# Side-chain swaps in an antibody against a Shewanella DUF2384 protein

The starting design is an antibody Fv, a paired heavy-chain and light-chain variable domain, set against a DUF2384 domain-containing protein from Shewanella. All structures and binding outcomes here come from computation, and none has been measured. Residues are numbered sequentially along each chain, not by an antibody numbering scheme.

Target sequence: MVDVSKSRELLEKAIGQYFSENEKKYIYPLLLNWSGNADNIISWFENEPIPAFGNKTAKSLCGSGQAEQVIEYLKAIESGGFA

Starting design: VH: QVQLPESGPRLVKPSETLSLTCSVSGESITKLFNYWTWIRQHPGKGLEWIGNIKSSGNANYSPSLKTRLTISIDTSKNQFYLRLNSATAADTAVYYCARFLFEVDDDMNGYIAIVVWGQGTTVTVSS VL: DIVMTQSPLSLPVTPGEPASISCRSSQSLLDSYGNTLLDWYLQKPGQSPQLLIYLVSNRFSGVPDRFSGSGSGTYFTLKISRVEAEDVGVYYCMQRLKGQLTFGQGTKVEIK

Co-folded model of the target and the binder:
């Protein structure tokens, strides 16, 4: 089992630059609840295409100033979808 | 293509533990935003949700079963498991594993639904 | 716990005939984001269930236009405008509010 504080440190290093402190209070617990492994979360953030956004990765969206859209996407997943 | 074969003993004695394995192929069980799910269907009756698990090990259980129920995951084997203690004849059913995930369709609608089901395995609880 | 009640439980049909199945929940299925968390599944004879309709009225990929879903609050309907022989099987509504899933009892559609 990976230490939760170590997982948060790894996430902070890899994705922390894209989110405000208030946004991190929401997204880090959410992502760690899905995967207790920061490496899996980071791989998703960097490599996984998101079809809702033209198969761009979360990293690409954040790099183009669309971090708020990534957060809304995560909220939609938690709420059970959108139409 | 993702496949979810179920395996385990087809005959379980009353009071013993019902144990099943779902072997996931075609996709990593660590993929985010998947609920790896168990559902059963009693003879001549409808579907009953048992519970699910995320790759983190966080599980949700049906309230009617949760006192006897453990769902677990082994990411290194790409498998998830069902354990139902103190089995009775009422636990006789076809057991399905299923992939309950968030997905976006071609019209950009987002949904969470059970889109991949295993073939099902019949477990009989009988002396 | 949310109870899901389907009607009818058995529905004999003639091909080409319309069919309608109702589903009632013991409480509203509306979540705090404005989504109504009601889906429909079909289990054809000898097969695993398959998704038909999600979020009340949205057809899953590959589901024919003859299937439509409607409803709000606690009352929902699945309609088949012209039943075909391959539509036989058991239809289930399912709610997924608050991370717990509940199926209706099922409606068996069969050719008479």
């Amino acid at each position: 089992m990976v230490d939760v504080s170590k997982s948060r440190e790894l996430l902070e290093k890899a994705i922390g630059q894209y989110f405000s402190e208030n946004e991190k209070k929401y997204i880090y617990p959410l992502l760690l609840n899905w995967s207790g492994n920061a490496d899996n979360i980071i791989s998703w953030f960097e490599n996984e295409p998101i079809p809702a956004f033209g198969n761009k990765t979360a990293k690409s969206l954040c790099g183009s100033g669309q971090a708020e859209q990534v957060i809304e996407y995560l909220k939609a997943i938690e709420s059970g979808g959108f139409a | 293509q993702v496949q979810l074969p179920e395996s385990g003993p087809r005959l379980v004695k009353p009071s013993e533990t019902l144990s099943l394995t779902c072997s996931v192929s075609g996709e990593s069980i660590t993929k985010l935003f998947n609920y790896w799910t168990w559902i059963r269907q009693h003879p001549g009756k409808g579907l009953e949700w048992i519970g699910n698990i995320k790759s983190s090990g966080n599980a949700n259980y049906s309230p009617s079963l949760k006192t006897r129920l453990t769902i677990s995951i082994d990411t290194s084997k790409n498998q998830f498991y069902l354990r139902l203690n103190s089995a009775t004849a009422a636990d006789t059913a076809v057991y399905y594993c299923a992939r309950f995930l968030f997905e976006v369709d071609d019209d950009m609608n987002g949904y969470i639904a059970i889109v991949v089901w295993g073939q099902g395995t019949t477990v009989t609880v009988s002396s | 716990d949310i109870v899901m009640t389907q009607s009818p439980l058995s529905l004999p049909v003639t091909p080409g005939e319309p069919a309608s199945i109702s589903c009632r929940s013991s409480q509203s299925l509306l979540d705090s984001y404005g989504n109504t968390l009601l889906d429909w599944y079909l289990q054809k004879p000898g097969q695993s269930p398959q998704l038909l309709i999600y979020l009340v009225s949205n057809r899953f990929s590959g589901v024919p236009d003859r299937f439509s879903g409607s409803g709000s609050g606690t009352y929902f309907t699945l309609k088949i405008s012209r039943v075909e022989a391959e539509d036989v099987g058991v239809y289930y509504c399912m709610q997924r509010l608050k991370g717990q899933l509940t199926f209706g009892q099922g409606t068996k559609v069969e050719i008479k």

The antibody sits across two neighbouring parts of the target. At the first, heavy-chain Leu32, Phe33 and Tyr35 of CDR-H1 gather around target Trp34, while heavy-chain Lys31 forms a salt bridge with target Glu48. In CDR-H2, heavy-chain Lys54, Ser55, Ser56 and Asn58 hydrogen-bond to target Asn33 and Trp34, mostly through the target's backbone.

The second part is the target's last helix and its tail, Gly81, Phe82 and Ala83. CDR-H3 lies across this region, and light-chain Tyr33, Asn35 and Arg96 meet it around the end of the helix.

## Heavy-chain Ser56 to Asp and Asn109 to Gly

With heavy-chain Ser56 to Asp and Asn109 to Gly, this binder is predicted to grip the target far worse. Ser56 hydrogen-bonds to the backbone of target Asn33 and Trp34 and rests against Ser35, whereas Asp hardly reaches this stretch. Gly109 gives up the contact with target Ala83. The pose shifts, and heavy-chain Lys54 and Asn58 also lose their bonds to target Asn33.

A carboxylate cannot donate a hydrogen bond as a serine hydroxyl can, so Asp may suit this backbone poorly, although the two swaps cannot be judged separately. The starting design stays.

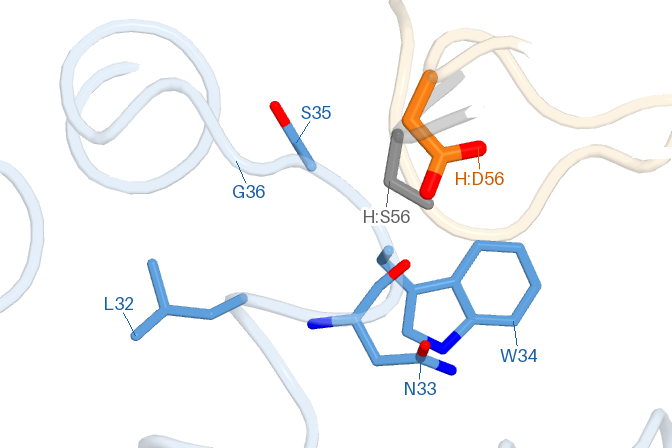
Heavy-chain Ser56 to Asp beside target Asn33, Trp34 and Ser35, with the old side chain gray, the new one orange and target residues blue. Only one of the repeated predictions is pictured each time, with dashes for its possible hydrogen bonds; the description keeps to bonds found in a majority of the models.

## Light-chain Tyr33 to Arg

Here light-chain Tyr33 to Arg is examined. Predicted binding is enhanced by it. Tyr only leans on target Ser79, while Arg keeps that contact and adds hydrogen bonds to Ser79 and the backbone of target Lys75. A long, flexible donor plausibly suits the oxygen atoms exposed near the end of a helix.

The pose also shifts, bringing heavy-chain Tyr35 against target Phe82 and taking heavy-chain Asn109 off Ala83, so the benefit may not be purely local. This variant becomes the best design so far.

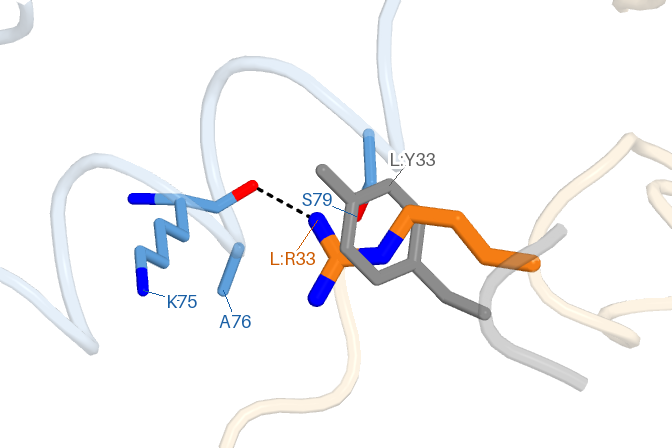
Light-chain Tyr33 to Arg with target Lys75, Ala76 and Ser79.

## Heavy-chain Asn58 to Ser

With heavy-chain Asn58 to Ser applied, binding is expected to be roughly maintained. Asn hydrogen-bonds to the backbone of target Asn33, which the shorter Ser only grazes. That bond appears dispensable, perhaps because other CDR-H2 residues hold the same stretch. The swap is not kept.

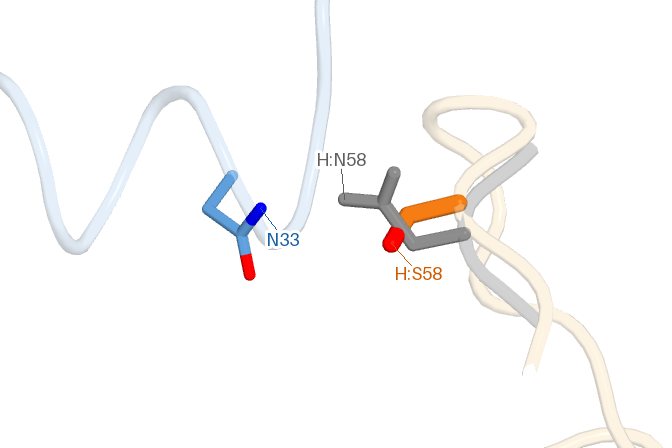
Heavy-chain Asn58 to Ser next to target Asn33.

## Heavy-chain Asn58 to Ile and Ile112 to Ala

For this binder, heavy-chain Asn58 to Ile together with Ile112 to Ala helps predicted binding. Ile58 replaces the hydrogen bond with packing against target Asn33. Ile112 has no stable contact in the best design so far, and Ala just brushes target Gly80. Heavy-chain Phe100 now reaches target Phe82, while light-chain Arg33 loses its hydrogen bonds.

A smaller residue at 112 may let CDR-H3 settle closer to the tail, but either swap could be responsible. Both are carried forward.

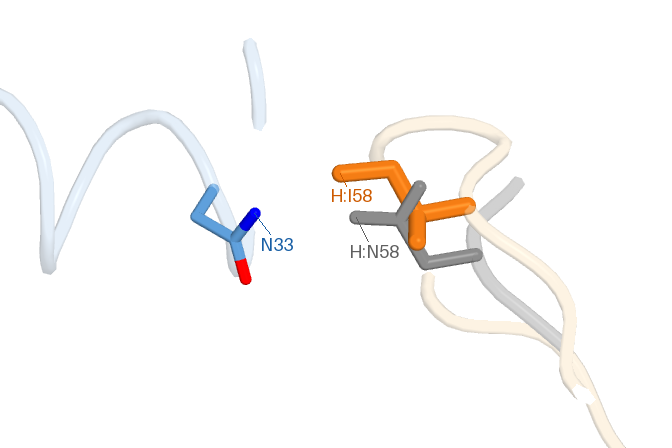
Heavy-chain Asn58 to Ile next to target Asn33.

## Heavy-chain Gly110 to His and light-chain Arg96 to Gln

With heavy-chain Gly110 to His and light-chain Arg96 to Gln, the binder grips the target worse in the model. Gly110 by now only skims the last helix, and His lies against target Tyr73 and Ala76. Gln96 loses the hydrogen bond that Arg makes to the backbone of target Gly80.

Heavy-chain Val104 also leaves target Ala76 and Ile77, which suggests that the ring displaces existing packing. The cost could come from either swap, and neither is kept.

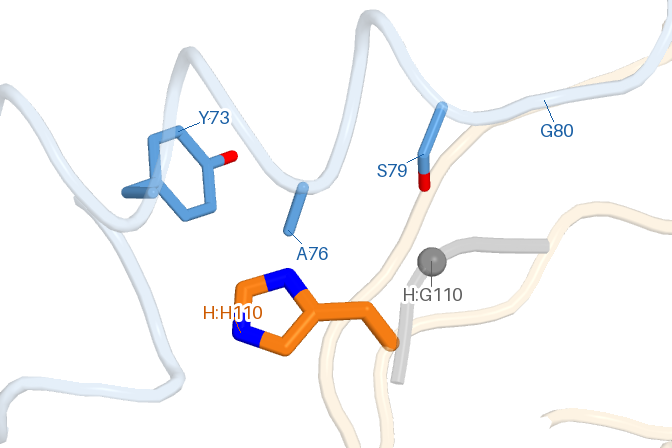
Heavy-chain Gly110 to His with target Tyr73, Ala76, Ser79 and Gly80.

## Heavy-chain Gly110 to Thr

Here heavy-chain Gly110 to Thr is examined. Computed binding is essentially unaffected. Thr fits against target Ala76 and Gly80, and heavy-chain Glu103 gains a hydrogen bond to target Tyr73. However, heavy-chain Phe100 comes off target Phe82 and heavy-chain Phe102 off Trp34. The gains and losses seem to cancel, and Gly110 stays.

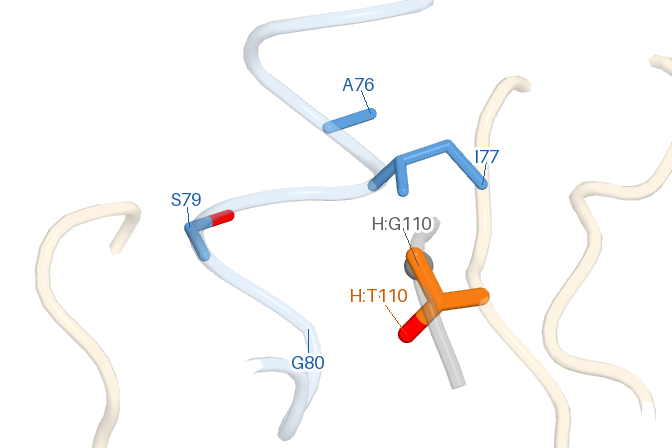
Heavy-chain Gly110 to Thr with target Ala76, Ile77, Ser79 and Gly80.

## Heavy-chain Tyr35 to Ala and light-chain Gly99 to Pro

With heavy-chain Tyr35 to Ala and light-chain Gly99 to Pro applied, modelled binding holds about level. Tyr35 touches both target Trp34 and Phe82, and Ala gives up nearly all of this. Pro99 supplies a nonpolar surface for Phe82, which Gly scarcely meets. One swap may offset the other, or both may matter little. The pair is set aside.

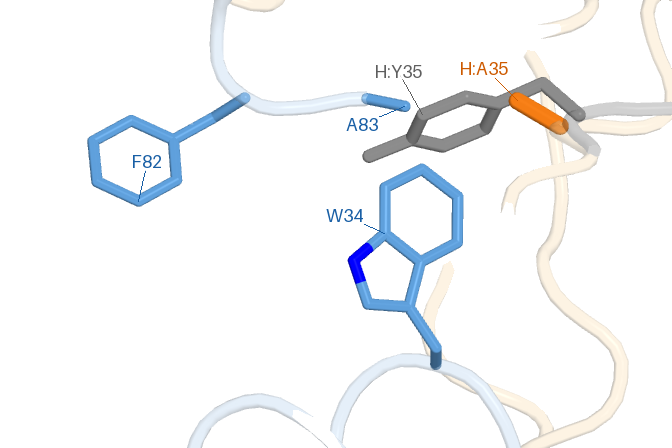
Heavy-chain Tyr35 to Ala with target Trp34, Phe82 and Ala83.

## Heavy-chain Phe100 to Leu

For this binder, heavy-chain Phe100 to Leu is predicted to be binding-neutral. Both side chains pack against target Phe82, and the other contacts hold. An aliphatic group apparently serves as well as an aromatic ring here. Phe100 is retained.

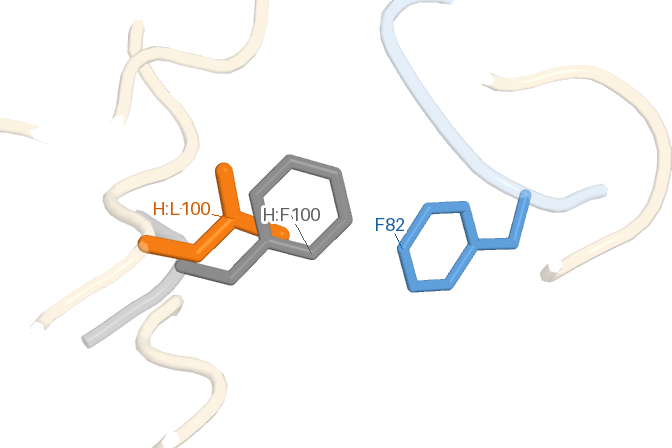
Heavy-chain Phe100 to Leu beside target Phe82.

## Light-chain Arg96 to Thr and Gly99 to Leu

With light-chain Arg96 to Thr and Gly99 to Leu, this binder is expected to grip the target better. Arg's bond to target Gly80 gives way to a backbone-to-backbone hydrogen bond between Thr96 and target Phe82, and Leu99 packs against the Phe82 ring. Further backbone pairings appear, joining light-chain Leu97 to target Ala83 and heavy-chain Ala112 to target Gly80.

A plausible reading is that the shorter Thr lets the tail lie along CDR-L3 while Leu covers its aromatic side chain. Neither swap is tested alone, so the credit is shared. This variant becomes the best design so far.

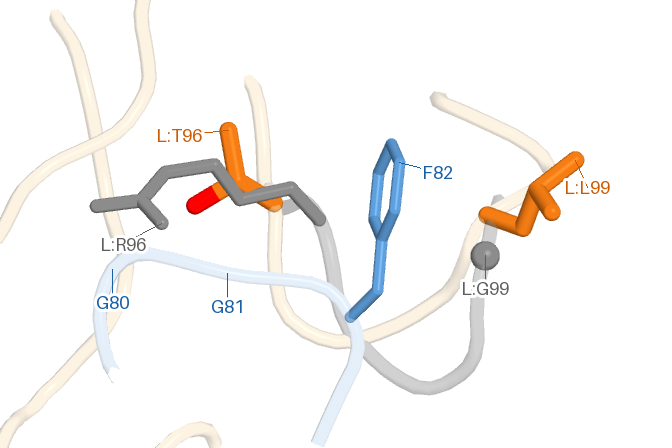
Light-chain Arg96 to Thr and Gly99 to Leu with target Gly80, Gly81 and Phe82.

## Heavy-chain Asn109 to Ser and Tyr111 to Val

Here heavy-chain Asn109 to Ser and Tyr111 to Val are examined. Predicted binding is greatly diminished. Position 109 has no lasting contact before or after, and Val loses only Tyr111's faint touch on target Gly80.

Yet the pose shifts, with heavy-chain Phe33 leaving target Leu74 and heavy-chain Phe102 leaving Phe82. The effect therefore looks indirect, possibly acting through the shape of CDR-H3. Both swaps are dropped.

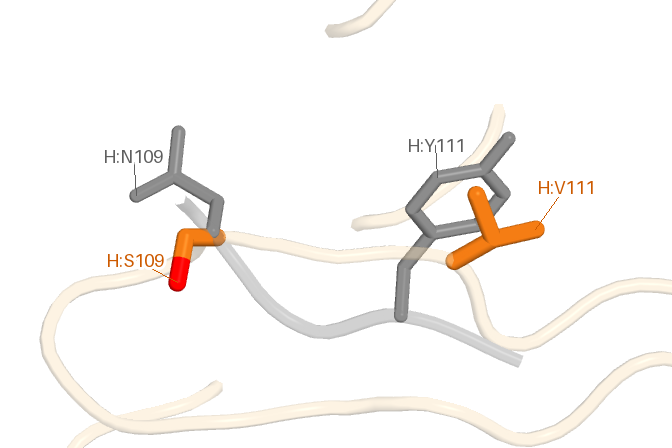
Heavy-chain Tyr111 to Val and Asn109 to Ser, with the old binder laid onto the new pose and no target residue close enough to draw.

## Heavy-chain Ala113 to Thr and light-chain Leu97 to Phe

With heavy-chain Ala113 to Thr and light-chain Leu97 to Phe applied, predicted binding is about maintained. Position 113 makes no steady contact either way. Phe97 reproduces both Leu's packing on target Ala83 and its backbone bond, which needs no particular side chain. The larger ring seems to add nothing, and the pair is not kept.

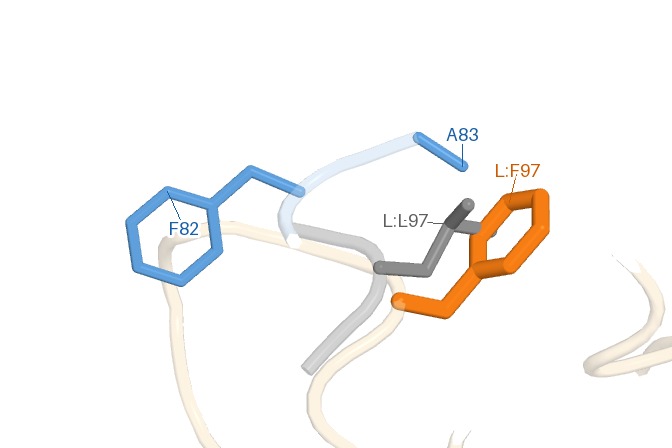
Light-chain Leu97 to Phe with target Phe82 and Ala83.

## Heavy-chain Leu32 to Val and Asn34 to Leu

For this binder, heavy-chain Leu32 to Val with Asn34 to Leu severely hinders computed binding. Leu32 reaches target Ser35 and Trp44, whereas the shorter Val meets Trp34 instead. Position 34 only grazes target Trp34 as either residue. Heavy-chain Ser56 also loses its backbone pairing with target Trp34.

Lost reach at 32 or a reshaped CDR-H1 from the swap at 34 could explain the result. Neither swap goes forward.

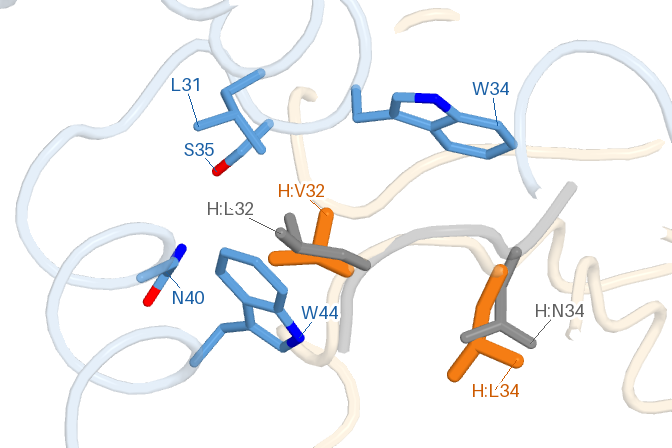
Heavy-chain Leu32 to Val and Asn34 to Leu with target Leu31, Trp34, Ser35, Asn40 and Trp44.

## Heavy-chain Tyr111 to Val

With heavy-chain Tyr111 to Val alone, the binder is predicted to grip the target far worse. Both residues merely brush target Gly80 and no contact is lost, so the interface contacts do not explain the drop. Tyr may support CDR-H3 from within the antibody in a way the small, branched Val cannot.

This swap could by itself account for the earlier loss alongside Asn109 to Ser. Tyr111 stays.

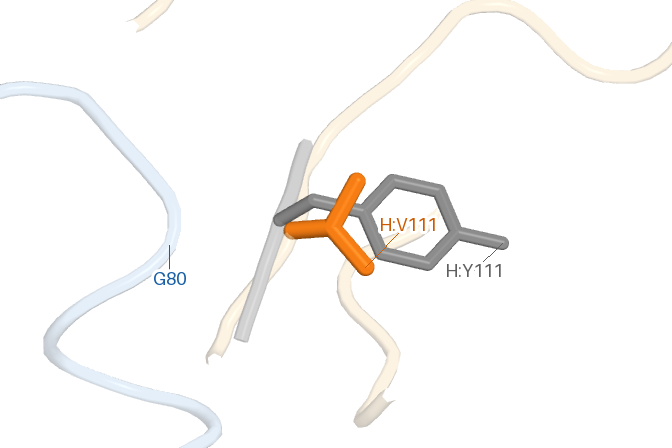
Heavy-chain Tyr111 to Val near target Gly80.

## Heavy-chain Tyr35 to Ala and Tyr111 to Met

Here heavy-chain Tyr35 to Ala and Tyr111 to Met are examined. Modelled binding is diminished. Ala35 largely withdraws from target Trp34 and Phe82, and Met111 has no firm contact.

Since Ala35 is tolerated in an earlier pairing and Val111 is costly alone, position 111 is the likelier cause, though this variant does not isolate it. The best design so far is unchanged.

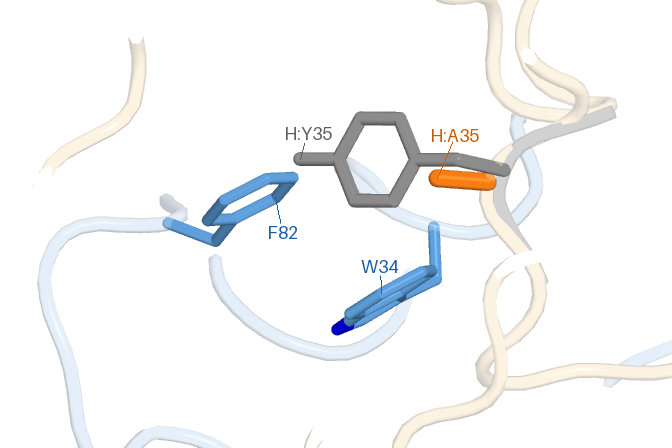
Heavy-chain Tyr35 to Ala with target Trp34 and Phe82.

## Heavy-chain Thr30 to Val and Tyr35 to Ser

With heavy-chain Thr30 to Val and Tyr35 to Ser applied, binding is expected to stay much the same. Val, similar in shape to Thr, keeps the contact with target Asn40. Ser35 mostly lets go of target Trp34 and Phe82, while light-chain Arg33 gains a salt bridge with target Glu72. Tyr35 again looks replaceable, although that new bridge may mask a cost. The pair is not kept.

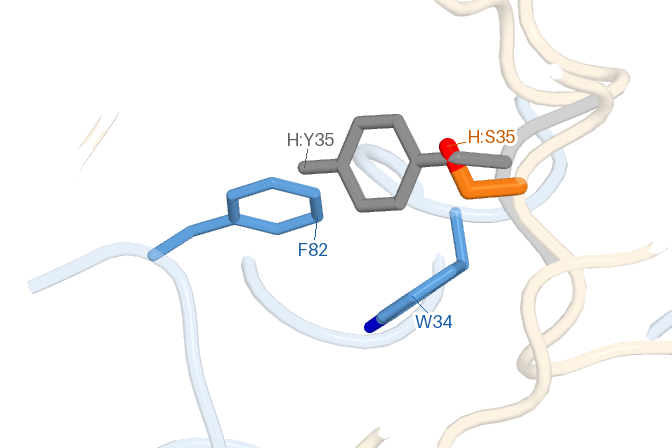
Heavy-chain Tyr35 to Ser with target Trp34 and Phe82.

## The final design

The best design overall carries heavy-chain Asn58 to Ile and Ile112 to Ala, with light-chain Tyr33 to Arg, Arg96 to Thr and Gly99 to Leu. It is predicted to bind far better than the starting design, and its interface is modelled with confidence.

Final design: VH: QVQLPESGPRLVKPSETLSLTCSVSGESITKLFNYWTWIRQHPGKGLEWIGNIKSSGIANYSPSLKTRLTISIDTSKNQFYLRLNSATAADTAVYYCARFLFEVDDDMNGYAAIVVWGQGTTVTVSS VL: DIVMTQSPLSLPVTPGEPASISCRSSQSLLDSRGNTLLDWYLQKPGQSPQLLIYLVSNRFSGVPDRFSGSGSGTYFTLKISRVEAEDVGVYYCMQTLKLQLTFGQGTKVEIK

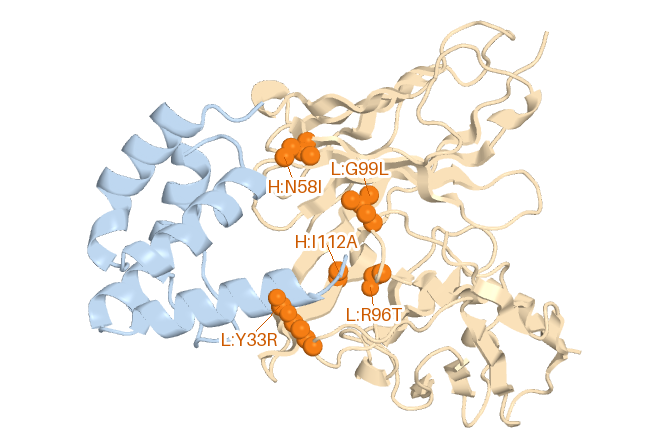
The whole final complex, with the target pale blue, the binder pale orange and side chains that differ from the start shown as orange spheres.

## What this target wants from a binder

Around target Trp34 and Trp44, the predictions favor substantial hydrophobic side chains, supplied by heavy-chain Leu32 and Phe33, with heavy-chain Lys31 pairing with target Glu48 nearby. The backbone of target Asn33 and Trp34 suits hydrogen-bond donors such as heavy-chain Lys54, Ser55 and Ser56.

Along the last helix, they favor nonpolar cover from heavy-chain Phe102, Val104 and Met108, and Arg over Tyr at light-chain 33. The tail is best held by backbone pairing, with compact residues at light-chain 96 and heavy-chain 112. Target Phe82 suits hydrophobic neighbours, such as Leu at light-chain 99 and Phe or Leu at heavy-chain 100.

The clearest thing to avoid is Val in place of heavy-chain Tyr111, even though that position hardly meets the target. Heavy-chain Asp56, Val32 with Leu34, and His110 also call for caution, although each appears only in a paired swap. Extra contact alone is not enough: the predictions favor additions that leave the hold on target Trp34 and the tail intact.